The target is an S-protein homolog from the IRL clade.

Target sequence: MIVFVSFDKGTFAFESREDFSINPKVHVVITNGLDAPTTSKNITVHCKSKDDDLGFHTLMFGESWDFTFRPLVFPRWQETLFFCSFTWPKDPLLHYLDVYNQKKDECIECLWKITSKGGCKYNSNLKKYDVCVPWKSVQVVGANNSSKI

Starting binder sequence: LLTQREIWERFPRWLARKRAEAGGGSADEDDEEAAIRNMSDREYRDAFAETLDDLAEEQRRAQ

Predicted complex (target, then binder):
């Protein structure tokens, strides 16, 4: 085997080896659970990794958006990490959190519910969104940030 | 103040400039692109967090 394990990725015709080396798809689902005491708010989500930009998505309360990807075959070199930024009306904060980190997350279906206090991940053992991560938040946007031009 | 979209539009240029400055002098665009291209996902996410903190500090000083 040459130094480059890239033979798994098709520098040569080793397609069957790619099948044996490919991690299963991971499915990330983000649900707007932002139920304020007054009215439910839409959120605008932007998710990225270094190499992938998944665009901007506006979710009504209870609406979900999802994506799939295959994690890196050799995570010892680097980790697949997706993070997302979130804004909603009348809030001057840009909120963000990591929604998948290959070295930390074991989920194949990684379900997140977005709340005012943070993102809560689905715990399949308890069948509840009870693994909560507080927001990382920075005041860099205006109160109507998601609806500007 | 900025929108989420404006922050994301500016981030790549800000990141490239910051990494060139950390290199101890001027770097050409090829060096900047290579440095960003070689970042891990983790480094990229941490740079995003740093960018937000710097922007917030800059905005506070301008007010």
């Amino acid at each position: 085997m040459i130094v480059f394990v890239s033979f798994d990725k098709g520098t040569f015709a080793f397609e069957s080896r790619e099948d044996f080396s490919i991690n299963p798809k991971v499915h990330v689902v983000i649900t707007n659970g932002l139920d304020a005491p007054t009215t439910s708010k839409n959120i605008t989500v932007h998710c990225k990794s270094k190499d992938d930009d998944l665009g901007f998505h506006t979710l009504m309360f209870g609406e979900s958006w999802d994506f799939t990807f295959r994690p890196l075959v050799f995570p010892r070199w680097q980790e697949t990490l997706f993070f997302c930024s979130f804004t909603w009306p009348k809030d001057p904060l840009l909120h963000y959190l990591d929604v998948y980190n290959q070295k930390k997350d074991e989920c194949i279906e990684c379900l997140w519910k977005i709340t005012s206090k943070g993102g809560c991940k689905y715990n399949s053992n308890l069948k509840k969104y009870d693994v909560c991560v507080p927001w990382k938040s920075v005041q860099v946007v205006g109160a109507n940030n998601s609806s500007k031009i | 103040l900025l929108t989420q979209r404006e922050i994301w539009e500016r981030f790549p240029r800000w990141l490239a400039r910051k990494r060139a400055e950390a290199g101890g002098g001027s770097a050409d665009e090829d060096d900047e692109e290579a440095a960003i291209r070689n970042m891990s996902d983790r480094e990229y996410r941490d740079a995003f967090a740093e960018t937000l903190d710097d922007l917030a500090e800059e905005q506070r000083r301008a007010q």

All structures and effects described here come from a structure prediction model rather than from measurement, and real binding may differ.

## Step 1: L1M and R5E

The binder's N-terminal Leu1 rests against the target's Val141 and Gly142, and Arg5, in helix 1, lies against target Phe56. Given L1M and R5E, the model expects improved binding, and this variant replaces the starting design as the incumbent.

Met1 and Glu5 keep the same partners, so the contacts do not explain the gain, and neither substitution can be credited alone.

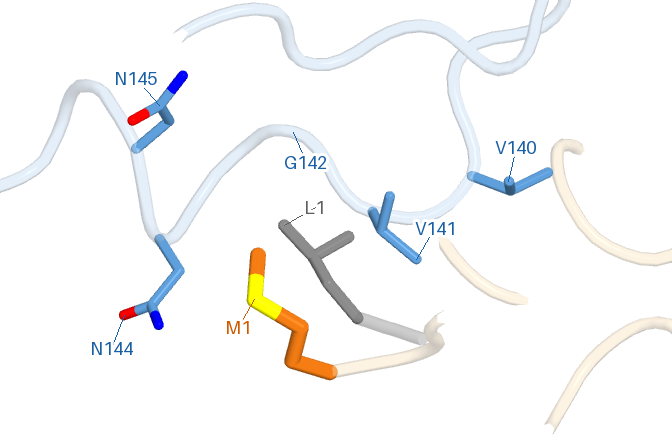
L1M near target Val141 and Gly142, with the old side chain in gray, the new one in orange and target residues in blue. Each close-up shows one of several predicted models, with close polar atoms joined by dashes; some don't hold up in repeat predictions, and the text doesn't count them.

## Step 2: L2G and D41G

Binder Leu2 only grazes target Val140 and Val141 here, while Asp41, in helix 3, hydrogen-bonds to the backbone of target Lys50 and Leu81. When L2G and D41G are introduced, predicted binding is greatly weakened, so the incumbent stays.

Gly2 has no lasting partner, and Gly41 makes a backbone hydrogen bond to target Glu79 instead. Losing the aspartate's anchoring is a plausible cause, though the added flexibility of either glycine could also hurt.

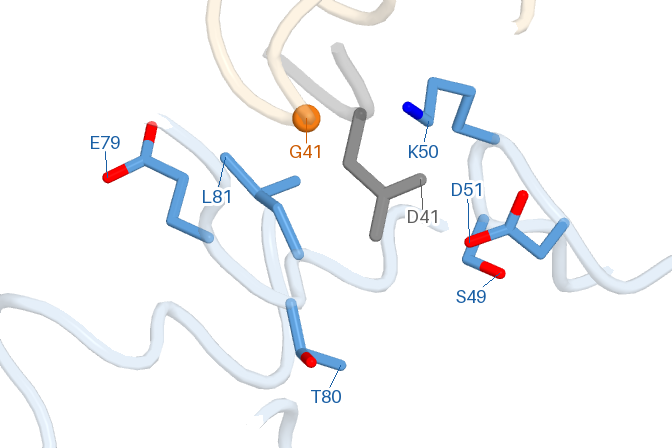
D41G beside target Lys50, Glu79 and Leu81.

## Step 3: I36L and Y44H

Binder Ile36, in helix 2, touches target Lys50. Tyr44, in helix 3, hydrogen-bonds to target Lys48 and lies across Ser49, Lys50 and Phe83. Swap in I36L and Y44H and the design ends up a much weaker binder in the prediction.

Leu36 makes a backbone hydrogen bond to Lys50, while His44 retains only Lys50 and Phe83. Binder Gln4 also loses its hydrogen bonds to target Thr44 and Thr87. A polar imidazole may be a poor match for the phenyl ring and lysine methylenes around position 44.

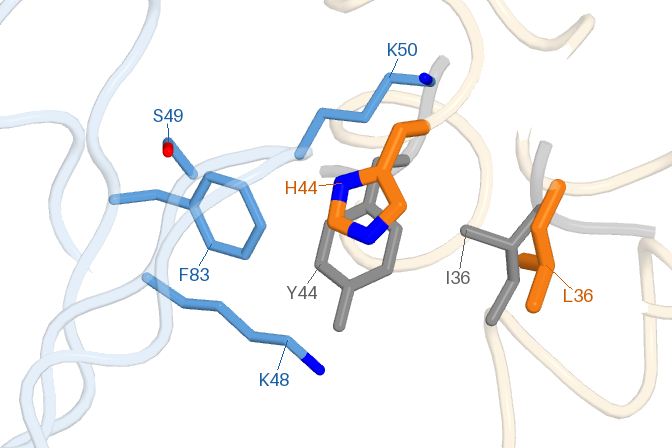
Y44H and I36L with target Lys48, Lys50 and Phe83.

## Step 4: E5A and L52I

Binder Glu5 touches target Phe56, and Leu52, in helix 3, covers target Leu94, Tyr96 and Val138. Adding E5A and L52I should, by the model, make binding far weaker.

Ala5 no longer reaches Phe56, Ile52 loses Leu94, and binder Gln4 again gives up its bond to target Thr44. Both replacements probably leave hydrophobic surface uncovered: alanine is short, and isoleucine branches closer to the backbone than leucine.

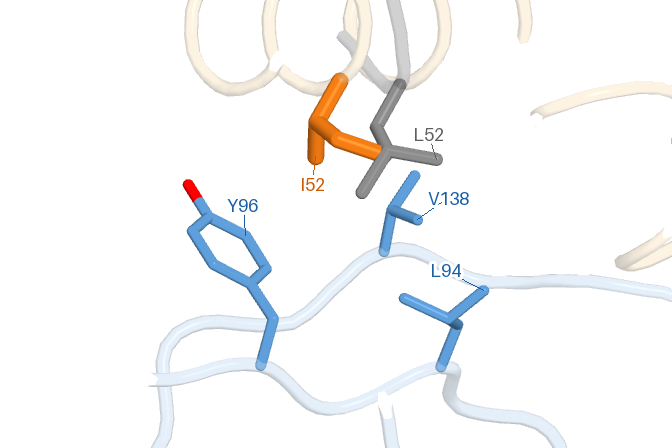
L52I against target Leu94, Tyr96 and Val138.

## Step 5: I7V and Y44L

Binder Ile7, in helix 1, contacts target Val140, and Tyr44 still spans target Lys48, Ser49, Lys50 and Phe83, hydrogen-bonding to Lys48. The pair I7V and Y44L is predicted to outperform the incumbent, and both substitutions are carried forward.

Val7 touches target Leu94 as well as Val140. Leu44 gives up Ser49 and the hydrogen bond but keeps contact with both lysines and Phe83. Set beside His44, this suggests that the site values nonpolar packing over hydrogen bonding, although Val7 may account for some or all of the gain.

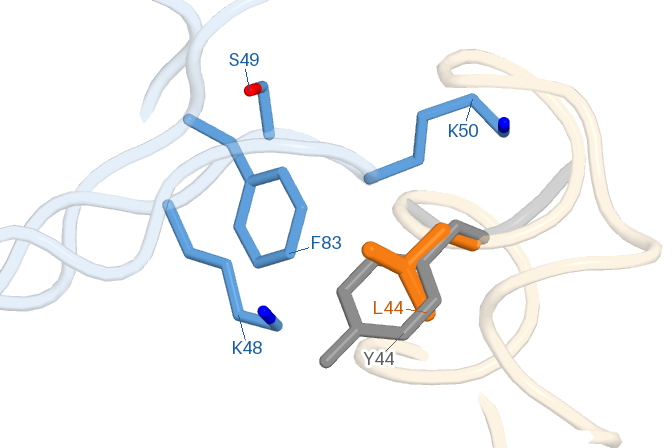
Y44L among target Lys48, Ser49, Lys50 and Phe83.

## Step 6: E5L and D41V

Binder Glu5 lies against target Phe56, and Asp41 bonds to the backbone of target Lys50 and Leu81 while touching Thr80. In the model, E5L with D41V severely impairs binding.

The variant cannot be placed on the target with confidence, so no new contacts can be described. Valine, like glycine in step 2, lacks a side chain that accepts hydrogen bonds, which makes position 41 the likelier source of trouble.

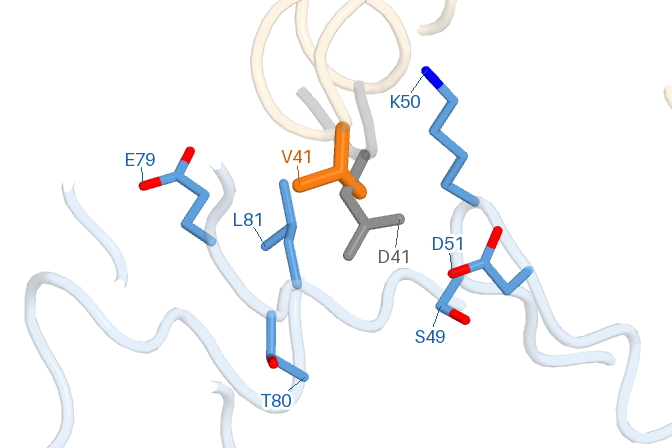
D41V near target Lys50, Thr80 and Leu81.

## Step 7: R37K and S40T

Binder Arg37, in helix 2, hydrogen-bonds through its backbone to target Lys50, which Ser40 in the following loop just brushes. Given R37K and S40T, the model expects essentially unaltered binding, and the incumbent is kept.

Lys37 only skims Lys50, while Thr40 meets target Gln78. Both substitutions conserve their chemistry, and the small loss and gain may offset each other.

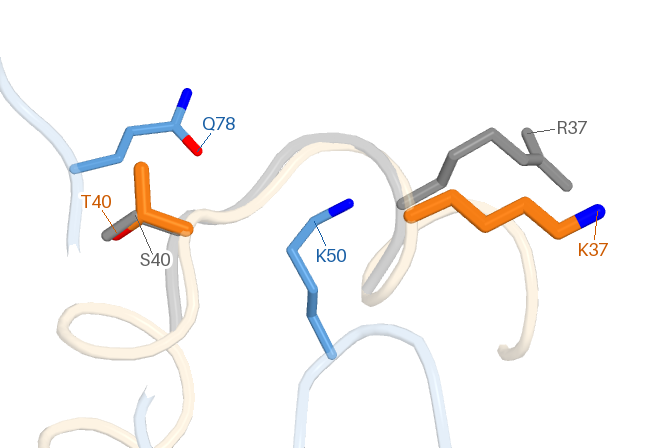
S40T and R37K beside target Lys50 and Gln78.

## Step 8: R37K and R42E

Binder Arg37 has its backbone bond to target Lys50, and Arg42, in helix 3, forms a salt bridge with target Glu79. When R37K and R42E are introduced, predicted binding is left about the same, and neither is adopted.

Lys37 keeps the backbone bond this time, and Glu42 pairs with target Lys103. The charge reversal is probably tolerated because the target offers a partner of either sign within reach.

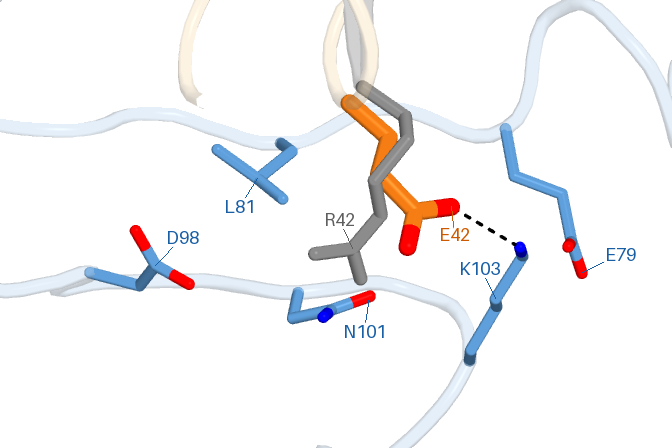
R42E with target Glu79 and Lys103.

## Step 9: S40T and D53E

Binder Ser40 sits at the fringe of target Lys50, and Asp53, in helix 3, at the fringe of target Val138. Swap in S40T and D53E and the design is computed to bind much like the incumbent, which remains in place.

Thr40 again finds target Gln78, and the longer Glu53 reaches Val138. These peripheral contacts seem to add little.

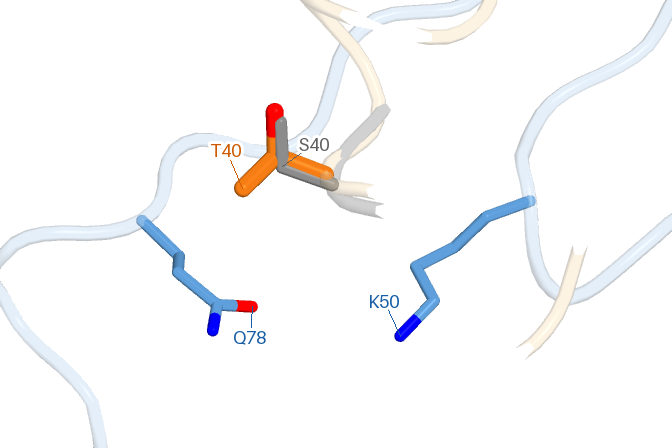
S40T near target Lys50 and Gln78.

## Step 10: M1I and A49S

Binder Met1 lies along target Val141 and Gly142, and Ala49, in helix 3, faces target Tyr96. Adding M1I and A49S is expected to make binding much weaker.

Ile1 keeps only Gly142. Ser49 gains a hydrogen bond to Tyr96, but binder Phe48 loses target Ser85 and binder Asp41 loses its packing with target Lys50. The lost packing, or the cost of stripping water from a hydroxyl, may outweigh the new bond.

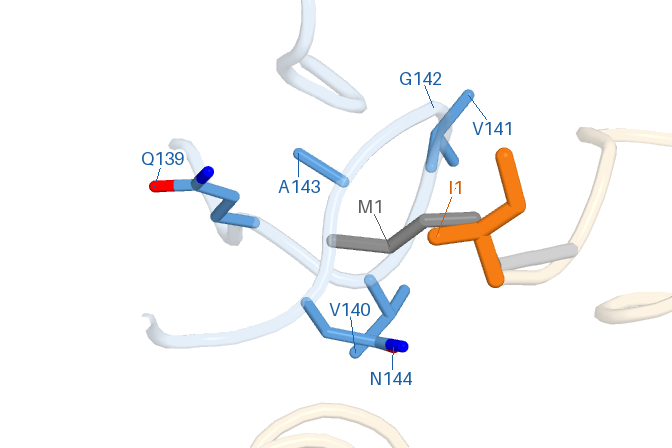
M1I alongside target Val141 and Gly142.

## Step 11: L44H and A56Q

Binder Leu44 nestles among target Lys48, Lys50 and Phe83, while Ala56, late in helix 3, lightly contacts target Val138, Gln139 and Val140. L44H with A56Q is predicted to fall far short of the incumbent.

The model finds no reliable binding arrangement. Histidine at 44 has now appeared in two poor variants, consistent with a preference for nonpolar character there, but the larger Gln56 could also crowd the target.

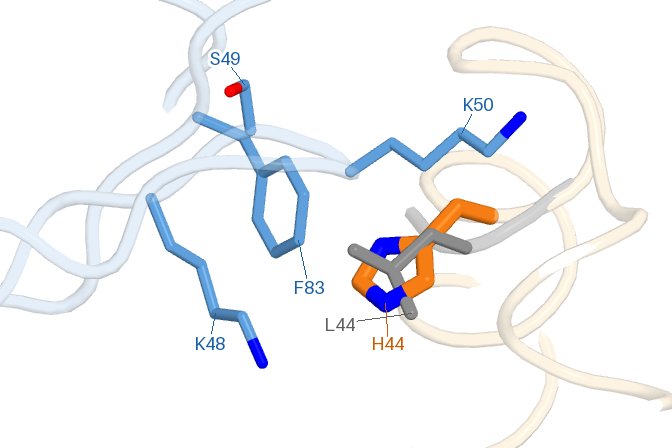
L44H with target Lys48, Lys50 and Phe83.

## Step 12: E5L and R42Y

Binder Glu5 contacts target Phe56, and Arg42 pairs with target Glu79. Together, E5L and R42Y hardly move predicted binding, so the incumbent stands.

Leu5 keeps Phe56. Tyr42 spreads over target Glu79, Leu81, Asn101 and Lys103, hydrogen-bonding to Asn101 and the Lys103 backbone, which may simply make up for the lost salt bridge. Since Leu5 is tolerated here, D41V looks more responsible for step 6, unless Tyr42 is masking a cost.

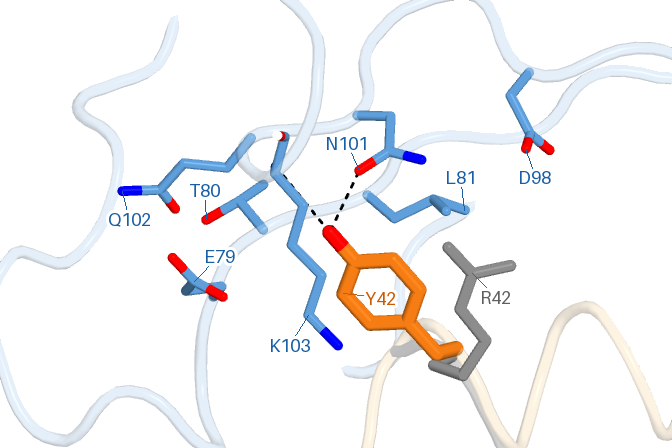
R42Y among target Glu79, Leu81, Asn101 and Lys103.

## Step 13: Q4F and A56S

Binder Gln4, in helix 1, hydrogen-bonds to target Ser85, Thr87 and the Thr44 backbone, and touches Phe56. Binder Ala56 skims target Val138 through Val140. Given Q4F and A56S, the model expects greatly diminished binding.

No trustworthy complex emerges. An amide both donates and accepts hydrogen bonds, and a bulky phenyl ring cannot take over that role. This is a likely cause, though Ser56 may contribute.

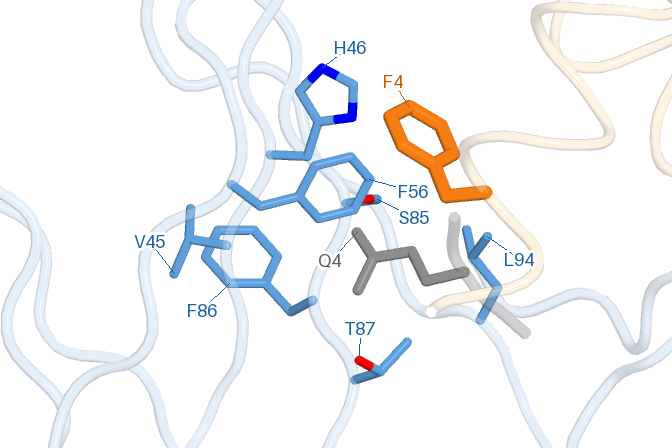
Q4F near target Phe56, Ser85 and Thr87.

## Step 14: E5A and R45L

Binder Glu5 touches target Phe56. Arg45, in helix 3, runs along target Leu81 and Phe83 and forms a salt bridge with Asp98, despite the like charge of nearby Lys136. When E5A and R45L are introduced, predicted binding is sharply weakened.

The binder's placement becomes uncertain. Leucine could mimic arginine's nonpolar stem but not its charge pairing. However, Ala5 also featured in the poor variant of step 4, so the loss cannot be assigned to Leu45 alone.

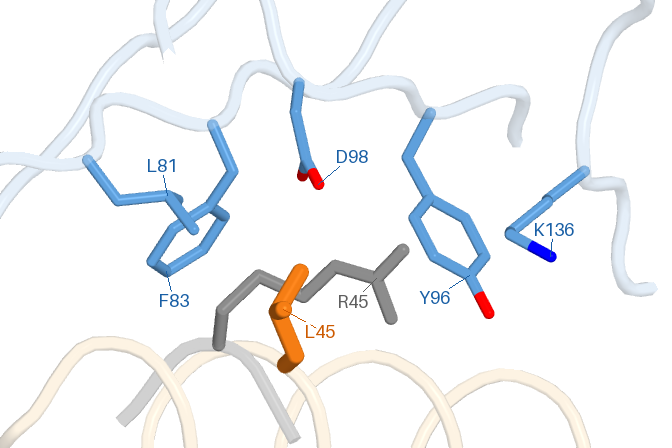
R45L, laid onto the earlier design's pose, with target Leu81, Phe83, Asp98 and Lys136.

## Step 15: L2K and Q4E

Binder Leu2 forms backbone hydrogen bonds with target Val140 and Gly142 in the incumbent, and Gln4 bonds to target Thr44, Ser85 and Thr87. Swap in L2K and Q4E and the modelled binder ends up far weaker.

Lys2 makes no stable contact. Glu4 bonds to target His46 and Ser85 but drops Thr44 and Thr87, while binder Trp8 loses target Phe56. Glutamate has glutamine's shape without its hydrogen-bond donor, which may shift helix 1, and the detached residue 2 probably adds to the loss.

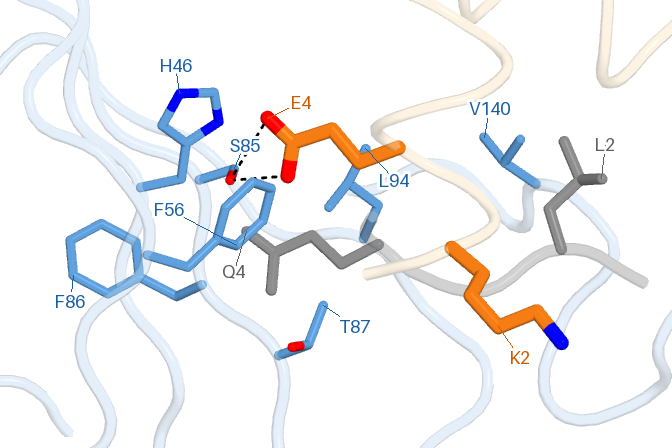
Q4E and L2K with target His46, Ser85, Thr87 and Val140.

## Step 16: M39D and A56Y

Binder Met39, in the loop before helix 3, grazes target Lys50, and Ala56 lies at the edge of target Val138 through Val140. Adding M39D and A56Y should weaken binding greatly, according to the model.

There is no dependable complex to inspect, and the faint original contacts explain little. Tyrosine may be too large for position 56, or Asp39 may disturb the binder's own fold.

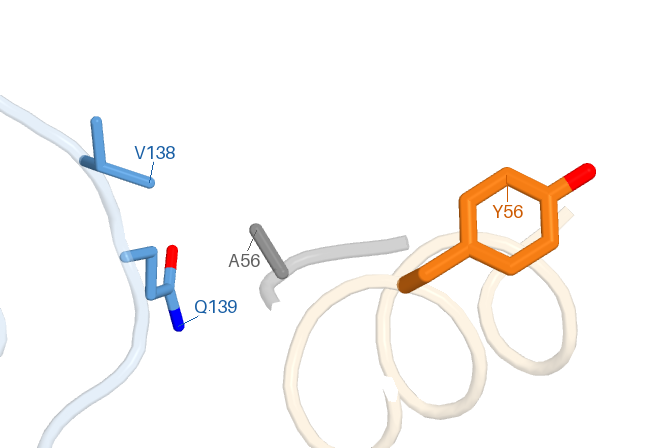
A56Y, laid onto the earlier design's pose, beside target Val138 and Gln139.

## Step 17: S40G and A49D

Binder Ser40 brushes target Lys50, and Ala49 sits against target Tyr96. The combination of S40G and A49D is computed to underperform the incumbent by a wide margin.

The model cannot settle on a docked position. As with serine in step 10, a polar group at 49 may be costly to bury against Tyr96. Gly40 could also loosen the start of helix 3.

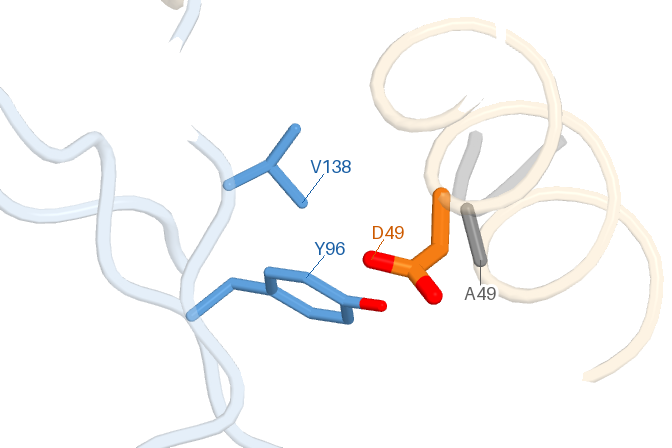
A49D, laid onto the earlier design's pose, next to target Tyr96 and Val138.

## Step 18: S40A and A56G

Binder Ser40 makes slight contact with target Lys50, as Ala56 does with target Val138 through Val140. S40A with A56G markedly impairs predicted binding.

Ala40 touches target Gln78, Gly56 only brushes target Gln139, and binder Ile36 and Leu44 both lose target Lys50. The cause may lie partly within the binder: serine and threonine can cap a helix's start whereas alanine and glycine offer no side chain for this, and glycine within a helix tends to destabilize it.

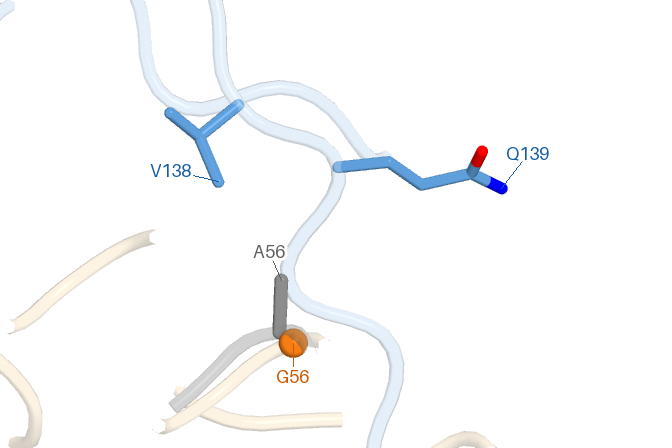
A56G near target Val138 and Gln139.

## Step 19: Q4K and R37E

Binder Gln4 bonds to target Thr44, Ser85 and Thr87, and the Arg37 backbone to target Lys50. Given Q4K and R37E, the model expects severely diminished binding.

No convincing placement is found. Lysine donates hydrogen bonds but cannot accept them through its charged tip, so, like phenylalanine and glutamate, it probably cannot replace the amide. The effect of reversing the charge at 37 remains unresolved.

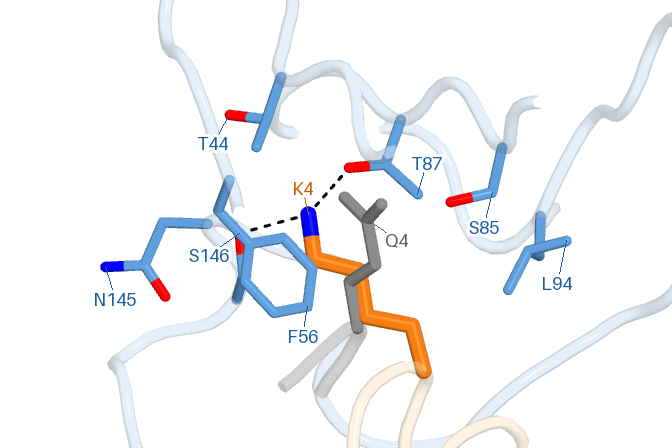
Q4K among target Thr44, Phe56, Ser85 and Thr87.

## The final design

The best design overall is the incumbent from step 5, carrying L1M, R5E, I7V and Y44L. It is predicted to bind better than the starting design, with a confidently modelled interface.

Final sequence: MLTQEEVWERFPRWLARKRAEAGGGSADEDDEEAAIRNMSDRELRDAFAETLDDLAEEQRRAQ

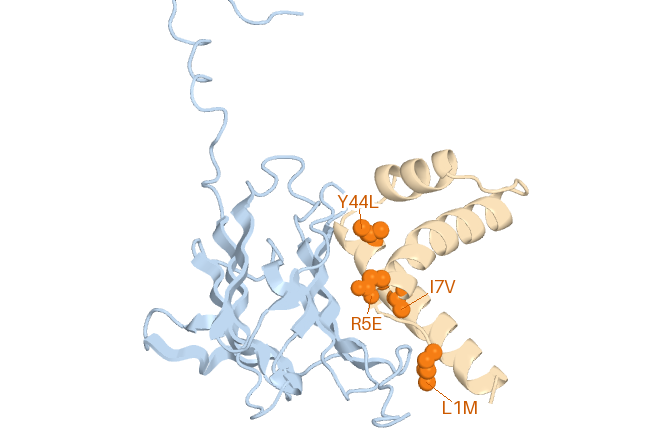
The whole final complex, with the target in pale blue, the binder in pale orange and side chains that differ from the start as orange spheres.

## What this target wants

The predictions favor nonpolar coverage of the target's strands, held in place by specific polar anchors. Because substitutions came in pairs, each single-position preference is an inference.

At the binder's N-terminal end, they favor Met1 and Leu2 along target Val140 through Gly142, and Gln4 bonding to target Thr44, Ser85 and Thr87. Position 5 appears to need enough length to reach target Phe56, whatever its charge, and a compact Val7 suits target Leu94 and Val140. Binder Trp8, never varied, covers target His46, Lys48, Phe56 and Phe83 and bonds to Ser85.

In helix 3, they favor Asp41 bonding to the target backbone, Leu44 against target Phe83 and its neighboring lysines, and Arg45 paired with target Asp98. Binder Ala49 and Leu52, with the untested Phe48 and Leu55, cover the patch around target Tyr96, Val138 and Val140. There is latitude for lysine at 37, threonine at 40, glutamate or tyrosine at 42 and glutamate at 53, though without predicted gain.

The predictions argue against replacing Gln4, Asp41, Arg45 or Ala56, and against alanine at 5, histidine at 44 or polar side chains at 49. They also disfavor the variants with glycine or lysine at 2, isoleucine at 1 or 52, and alanine or glycine at 40.